# Residue-level notes on a minibinder for a Helicobacter glycosyltransferase

The target is a glycosyltransferase from Helicobacter; the sequence used may be a single domain of it.

Target sequence: MQEIIPIVVAFDNNYCIPAGVSLYSMLANAKRERERERVKLFYKIHCLVENLSAENVAKLEETIAPFSAFSSIEFLDITDKELEPRHNYRKLDPLIASEIKKLYLKLNAFSQKRFSKMIMCRFFFASLFPQYDKMIMFDVDTLFVGDISESFFIPLGTHYFGAVREKDLIAINRNSAIK

Starting minibinder, 69 residues, the first reference: MKVKIEIIEKKDGEVEPSLVLLFYIEDKDKMYKFSSVTVPPEDVKNTLKKIEEAAKGVPGAKEFEYSIK

Every structure and every binding effect described here is a computer prediction, not a laboratory measurement.

## Strand 3 and the face of helix 1

The first mutant carries Phe34Asp. Phe34 lies on the binder's strand 3, where its ring rests against Pro18, Val21, Asp141 and Leu143 of the target. With aspartate there, the mutant ranks far lower than the reference, which stays in place. The model finds no reliable placement for this mutant, so its new contacts cannot be read. A likely reason is that a small, negatively charged side chain suits neither the greasy target residues nor the nearby acid, Asp141.

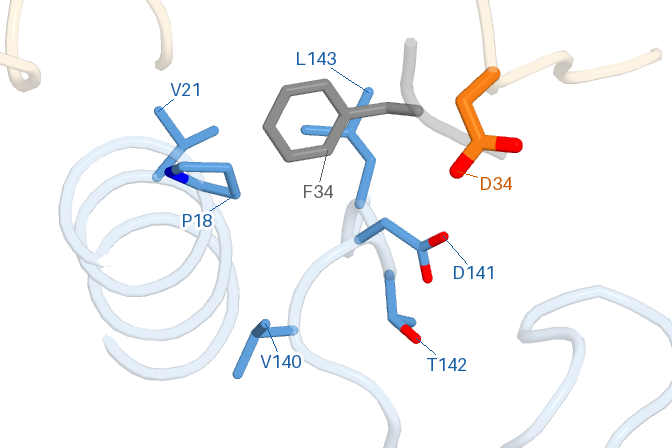
Close-up of Phe34Asp, with the mutant laid onto the earlier design's pose: old side chain gray, new one orange, and target residues Pro18, Val21, Asp141 and Leu143 among those in blue. In every panel, a dashed line is a polar contact in that particular model; the text goes by what most predictions agree on, which may be fewer bonds.

The next replacement is Ala54Ser, on the binder's helix 1. Ala54 is a small residue sitting against Ser25 of a target helix. The serine mutant ranks lower, and the reference is kept. Again the predicted pose is too uncertain to show what the new residue touches. Serine is only slightly larger than alanine but more polar, and this close-fitting spot may not accommodate the change; the contacts themselves do not settle it.

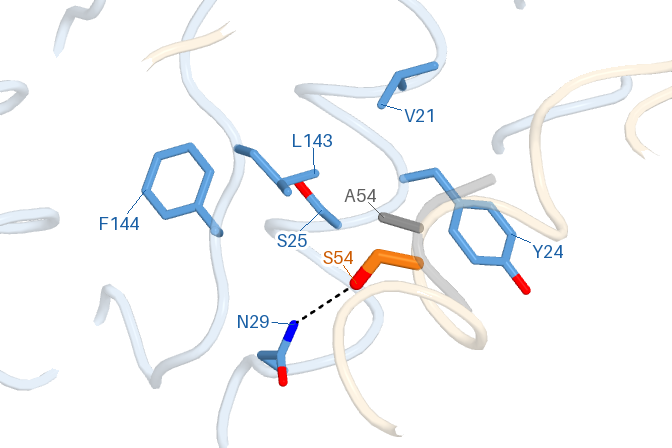
Close-up of Ala54Ser near target residues Val21, Tyr24, Ser25 and Asn29.

Lys50Gln changes another position on helix 1. In the reference, the Lys50 side chain hydrogen-bonds to the backbone of the target's Val145 and also lies against that residue. The glutamine mutant is less likely to bind, by the model, and is not carried forward. No trustworthy arrangement of the complex emerges for it. Glutamine can still form hydrogen bonds, but it is shorter than lysine and has no positive charge, which may be what is missed.

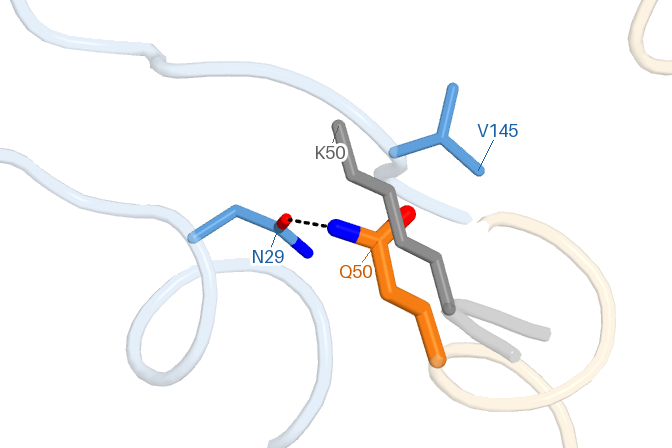
Close-up of Lys50Gln beside target residues Asn29 and Val145.

## Tyr32 and the end of helix 1

Tyr32, on strand 3, lies against Ile17 and Pro18 at one end of a target helix. The replacement is Tyr32Leu, which keeps a hydrophobic side chain but removes both the aromatic ring and the hydroxyl group. This mutant is expected to be a much weaker binder, so the reference is unchanged. The model cannot place it with confidence. Greasiness alone therefore seems not to be enough here, and the ring is a plausible part of what is lost.

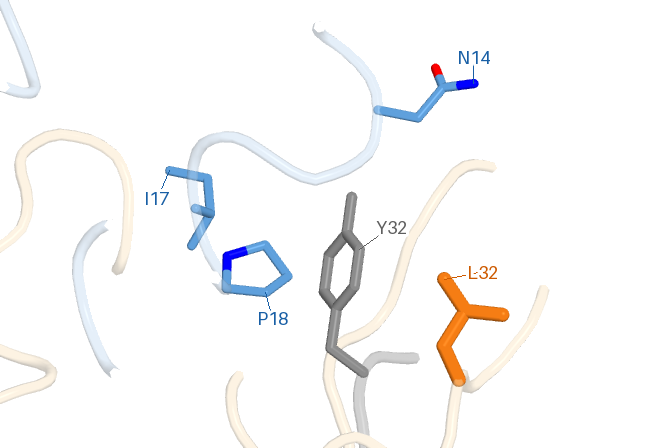
Close-up of Tyr32Leu with target residues Asn14, Ile17 and Pro18.

Gly57Lys puts a long, charged side chain where there was none. Gly57 is near the end of helix 1, grazing Gly20, Val21, Tyr24 and Thr63 of the target. The mutant ranks lower than the reference and is set aside. Lys57 does settle against Tyr24, and elsewhere Met1 reaches Ile17, Lys30 hydrogen-bonds to Asn14 and Lys50 hydrogen-bonds to Asn29. In exchange, Tyr32 leaves Ile17, Phe34 leaves Leu143 and Lys56 leaves Tyr24. The added bulk probably forces this rearrangement, at the expense of hydrophobic contacts.

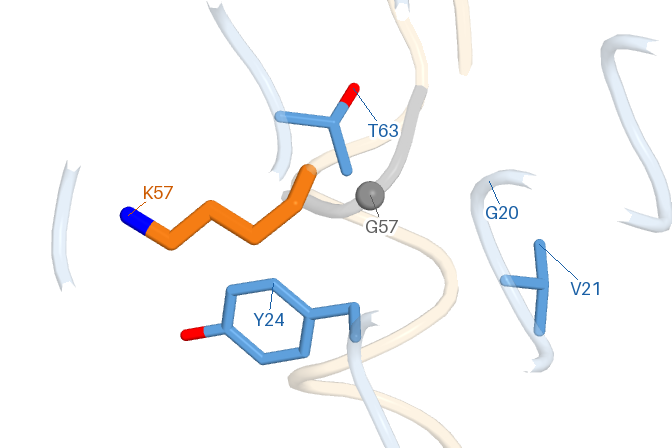
Close-up of Gly57Lys with target residues Gly20, Val21, Tyr24 and Thr63.

Tyr32Arg returns to strand 3, this time exchanging the tyrosine that covers Ile17 and Pro18 for a long, positively charged residue. By the model, this mutant is far less likely to bind than the reference, which remains as it was. It too lacks a dependable pose. Leucine is greasy without a ring and arginine is polar without one, so the two results together fit the inference that the aromatic ring matters at this position.

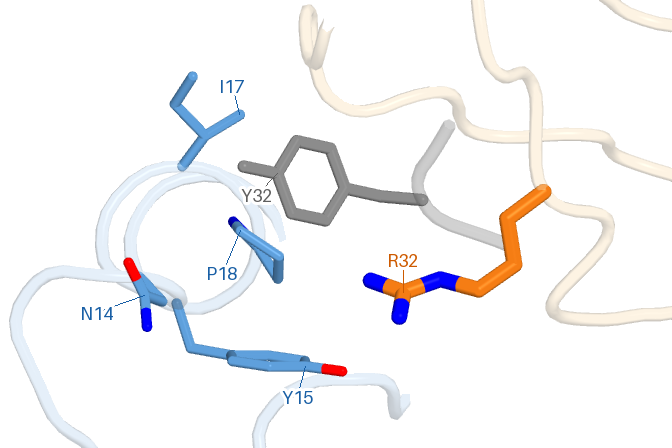
Close-up of Tyr32Arg, with the mutant laid onto the earlier design's pose, beside target residues Asn14, Tyr15, Ile17 and Pro18.

## The outer helix surface and the turn after strand 2

Two replacements come together in the next mutant: Lys28Gly, in the loop after strand 2, and Lys56Ala, on helix 1. Lys28 has no steady contact with the target, while Lys56 lies along Tyr24. The double mutant ranks higher and becomes the new reference. Neither new residue holds a steady target contact. Met1 now meets Ile17, Lys30 hydrogen-bonds to Asn14 and Tyr32 reaches Tyr15, while Ile25 loses Val21, Tyr32 loses Ile17 and Glu53 loses its hydrogen bond to Tyr24. This mixed exchange does not explain the gain, and the two replacements cannot be credited separately.

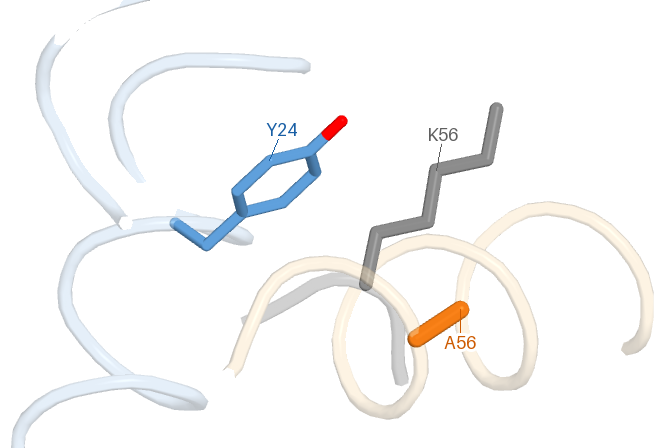
Close-up of Lys56Ala near target residue Tyr24.

In the new reference, Lys50 does more than before: its side chain hydrogen-bonds to Asn29 and to the backbone of Val145, and it lies against both residues. Lys50Pro removes that side chain from the middle of the helix. The mutant is predicted to be a far weaker binder, and the reference holds. Pro50 touches only Asn29. Ala54 moves against Val21 and Tyr24, and the Ser35 side chain gives up its hydrogen bond to the backbone of Leu143. Proline cannot replace lysine's charge or side-chain hydrogen bonds, and it commonly disturbs helices, so either effect could contribute.

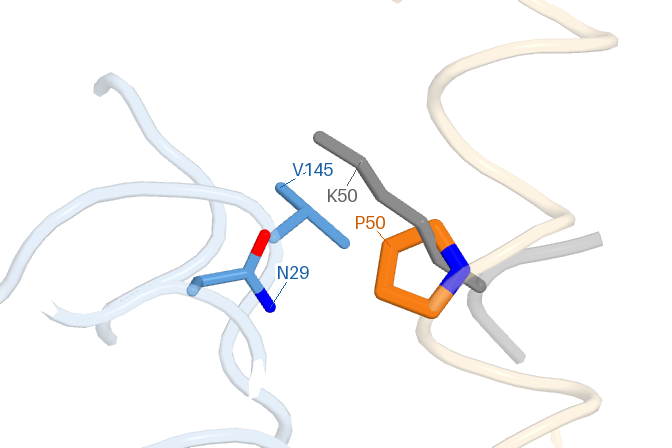
Close-up of Lys50Pro with target residues Asn29 and Val145.

## Strand 2, strand 3 and helix 1 together

Asp27Glu is a conservative replacement on strand 2, lengthening an acidic side chain that rests against Ile17. The mutant ranks level with the reference, and the reference is retained. Glu27 makes the same contact with Ile17. Since the charge is unchanged and the contact survives, the extra length appears to matter little.

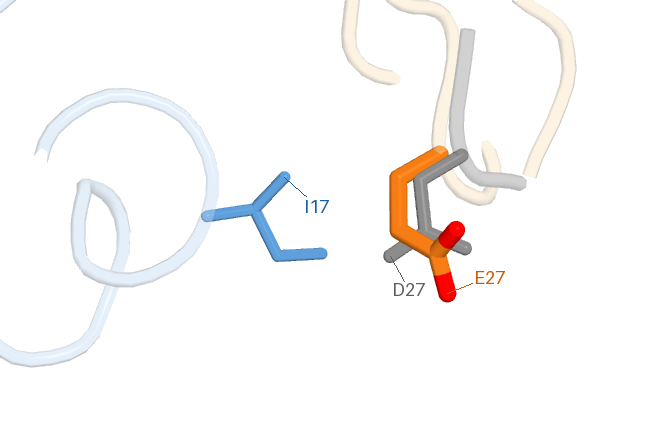
Close-up of Asp27Glu beside target residue Ile17.

The following mutant combines Lys50Leu and Ala54Gln, both on helix 1. Lys50 holds Asn29 and Val145 as described, and Ala54 sits against Ser25. Together the replacements send the mutant far down the ranking, and the reference stands. No contacts can be read, because the predicted placement is unreliable. Leucine lacks lysine's charge and hydrogen-bonding ability, and glutamine is much bulkier than alanine; how much each contributes cannot be separated.

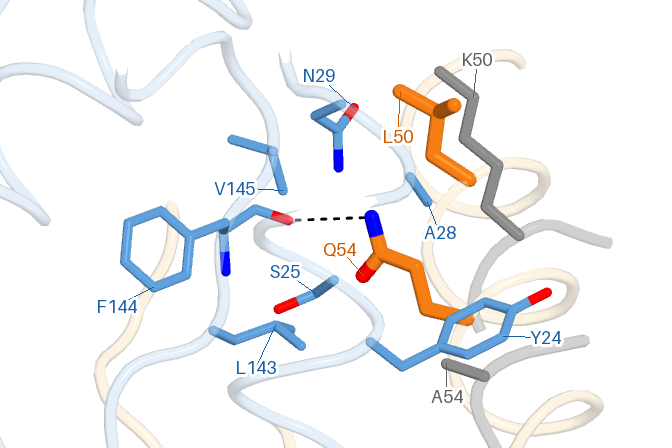
Close-up of Lys50Leu and Ala54Gln near target residues Tyr24, Ser25, Asn29 and Val145.

Tyr32Arg appears again, now paired with Lys50Glu. In the current reference, the Tyr32 side chain hydrogen-bonds to the backbone of Asn14 and lies against Tyr15 and Pro18, while Lys50 binds Asn29 and Val145. The model expects this mutant to bind much more weakly, so it is dropped. Once more, the pose is not credible enough to interpret. The pair removes an aromatic ring and reverses a charge, but its result does not show which change does more harm.

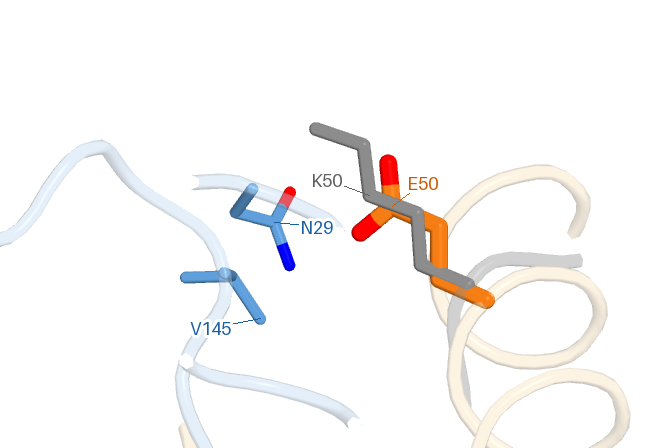
Close-up of Lys50Glu beside target residues Asn29 and Val145.

## The loop after strand 3 and its neighbor on strand 2

Ser35Asp and Val58Lys are tried together. Ser35, in the loop after strand 3, pairs backbone to backbone with Asp141, and its side chain hydrogen-bonds to the backbone of Leu143. Val58, in the loop after helix 1, lies against Gly20 and Val21. The double mutant ranks lower, leaving the reference in place. Asp35 keeps only the backbone pairing, and Lys58 merely brushes Lys59 and Thr63. Phe34 also loses Leu143, and Pro59 loses Lys59 and Glu62. Each new charge lies near a like charge on the target, a plausible handicap, though the two effects are not separated.

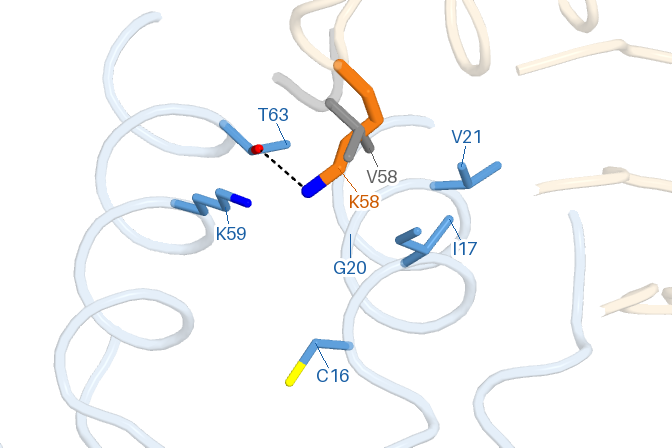
Close-up of Val58Lys with target residues Gly20, Val21, Lys59 and Thr63.

Ser35Arg places the opposite charge in the same loop, where serine has its backbone pairing with Asp141 and its side-chain hydrogen bond to Leu143. This mutant is more likely to bind, by the model, and it becomes the reference. Arg35 forms salt bridges with Asp139, Asp141 and Asp168, lies against the latter two and keeps the backbone pairing, while the bond to Leu143 disappears. Attraction between arginine and this acidic cluster is the probable reason.

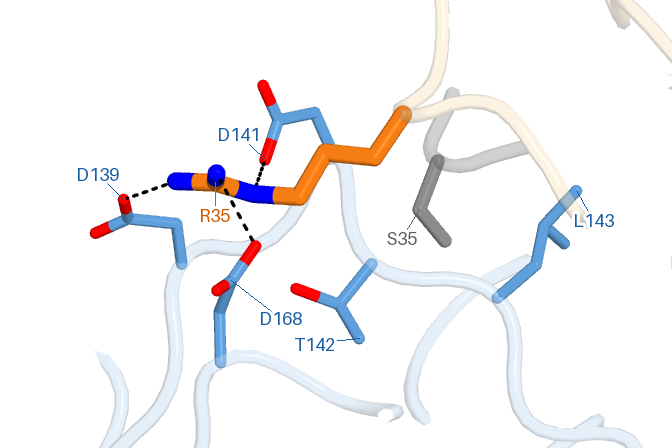
Close-up of Ser35Arg with target residues Asp139, Asp141, Leu143 and Asp168.

Phe23Leu exchanges an aromatic side chain on strand 2 for a smaller hydrophobic one. Phe23 lies against Val21 and Leu143. The leucine mutant is expected to be a stronger binder and takes over as the reference. Leu23 keeps Leu143 but not Val21, and the whole predicted pose shifts. Leucine preserves the hydrophobic character, but the local contacts do not account for the improvement.

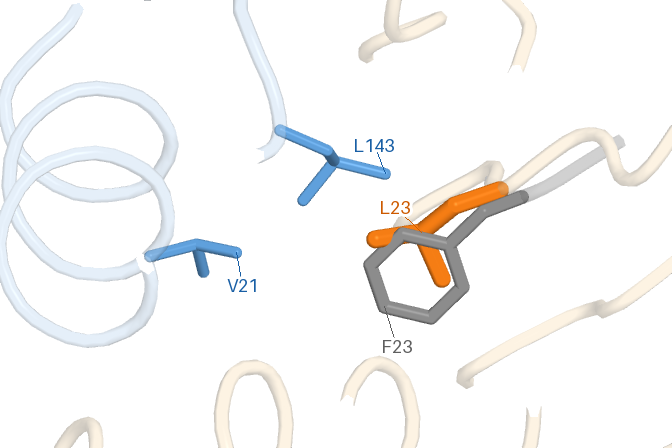
Close-up of Phe23Leu beside target residues Val21 and Leu143.

## Strand 4 and the loop after helix 1

Thr38Asp, on strand 4, is combined with Pro59Ala, in the loop after helix 1. Thr38 has no steady target contact; Pro59 rests against Lys59 and Glu62. The mutant falls below the reference and is not adopted. Asp38 still has no steady contact, and Ala59 has none either. The smaller alanine may simply fail to reach the target, but a contribution from Asp38 cannot be excluded.

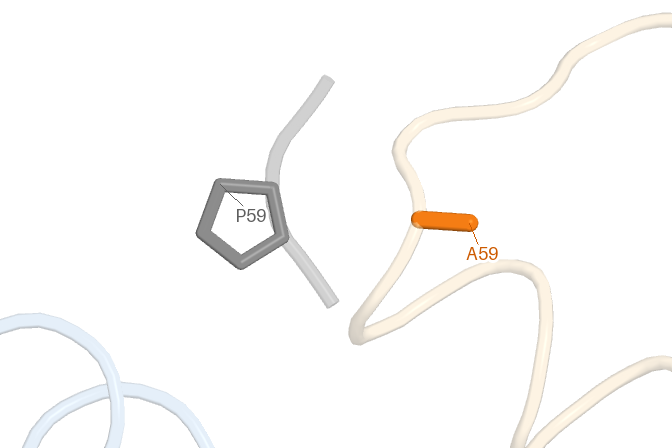
Close-up of Pro59Ala, with the old binder laid onto the new pose and no target residue close enough to be drawn.

Val58Ser changes the neighboring loop position, where valine lies against Gly20 and Val21. The model rates this mutant a weaker binder, and the reference is kept. Ser58 comes near Ile17, Gly20, Val21 and Thr63 but makes only glancing contact. Serine is smaller and more polar than valine, so a loss of hydrophobic contact is the likely cause.

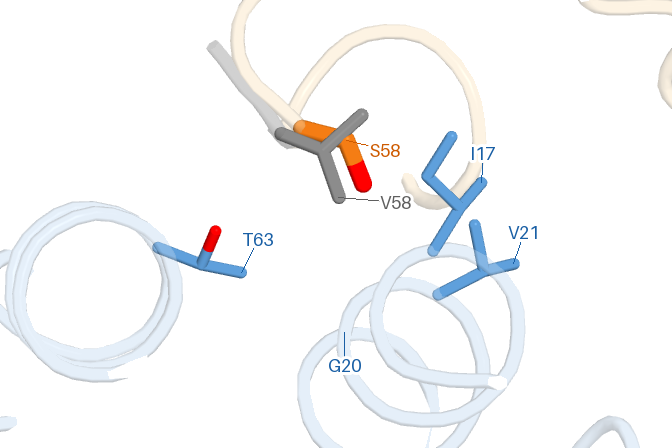
Close-up of Val58Ser with target residues Ile17, Gly20, Val21 and Thr63.

## The resulting complex

The best design overall is the Phe23Leu mutant, which also carries Lys28Gly, Lys56Ala and Ser35Arg. It ranks far above the starting design, and its predicted interface is confident. In this final model, Arg35 makes salt bridges with Asp139 and Asp141 and lies against Asn173 as well as Asp141.

Final design: MKVKIEIIEKKDGEVEPSLVLLLYIEDGDKMYKFRSVTVPPEDVKNTLKKIEEAAAGVPGAKEFEYSIK

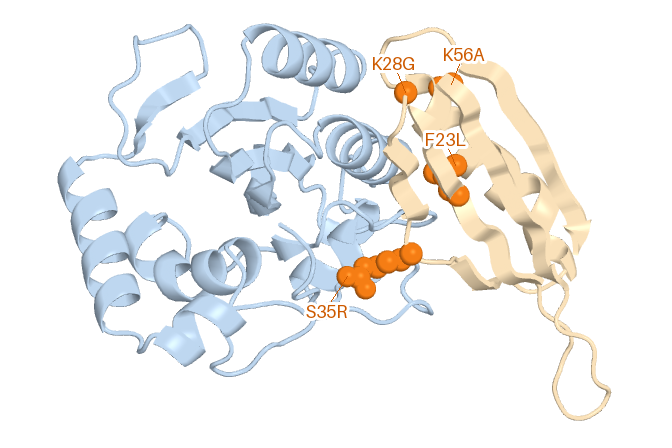
The whole final complex, with the target pale blue, the binder pale orange and the side chains that differ from the start shown as orange spheres.

## What this target wants from a binder

The predictions favor a hydrophobic center flanked by a few well-placed polar groups. Phe34 meets Pro18, Val21 and Leu143 and should stay large and greasy; aspartate is strongly disfavored there. Tyr32 appears to need its aromatic ring, since neither leucine nor arginine replaces it. Position 23 accepts leucine in place of phenylalanine, with a predicted gain that the contacts leave unexplained.

On helix 1, lysine is the best residue tried at position 50, where it serves Asn29 and the backbone of Val145. Glutamine and proline each do worse alone, while leucine and glutamate fail only in combinations, so the case against those two is less direct. Position 54 favors alanine, and position 57 favors glycine over lysine.

At position 35, arginine suits the target's acidic patch around Asp139 and Asp141. Aspartate is a doubtful choice there, although it was tested only alongside Val58Lys. Val58 should remain hydrophobic, as serine weakens the predicted binding. Pro59 is probably worth keeping, though its replacement was never tested alone. Position 27 tolerates either acid.

The main things to avoid are negative charge facing the target's aspartates, polar or charged groups in the hydrophobic center, and extra bulk where helix 1 runs close to the target.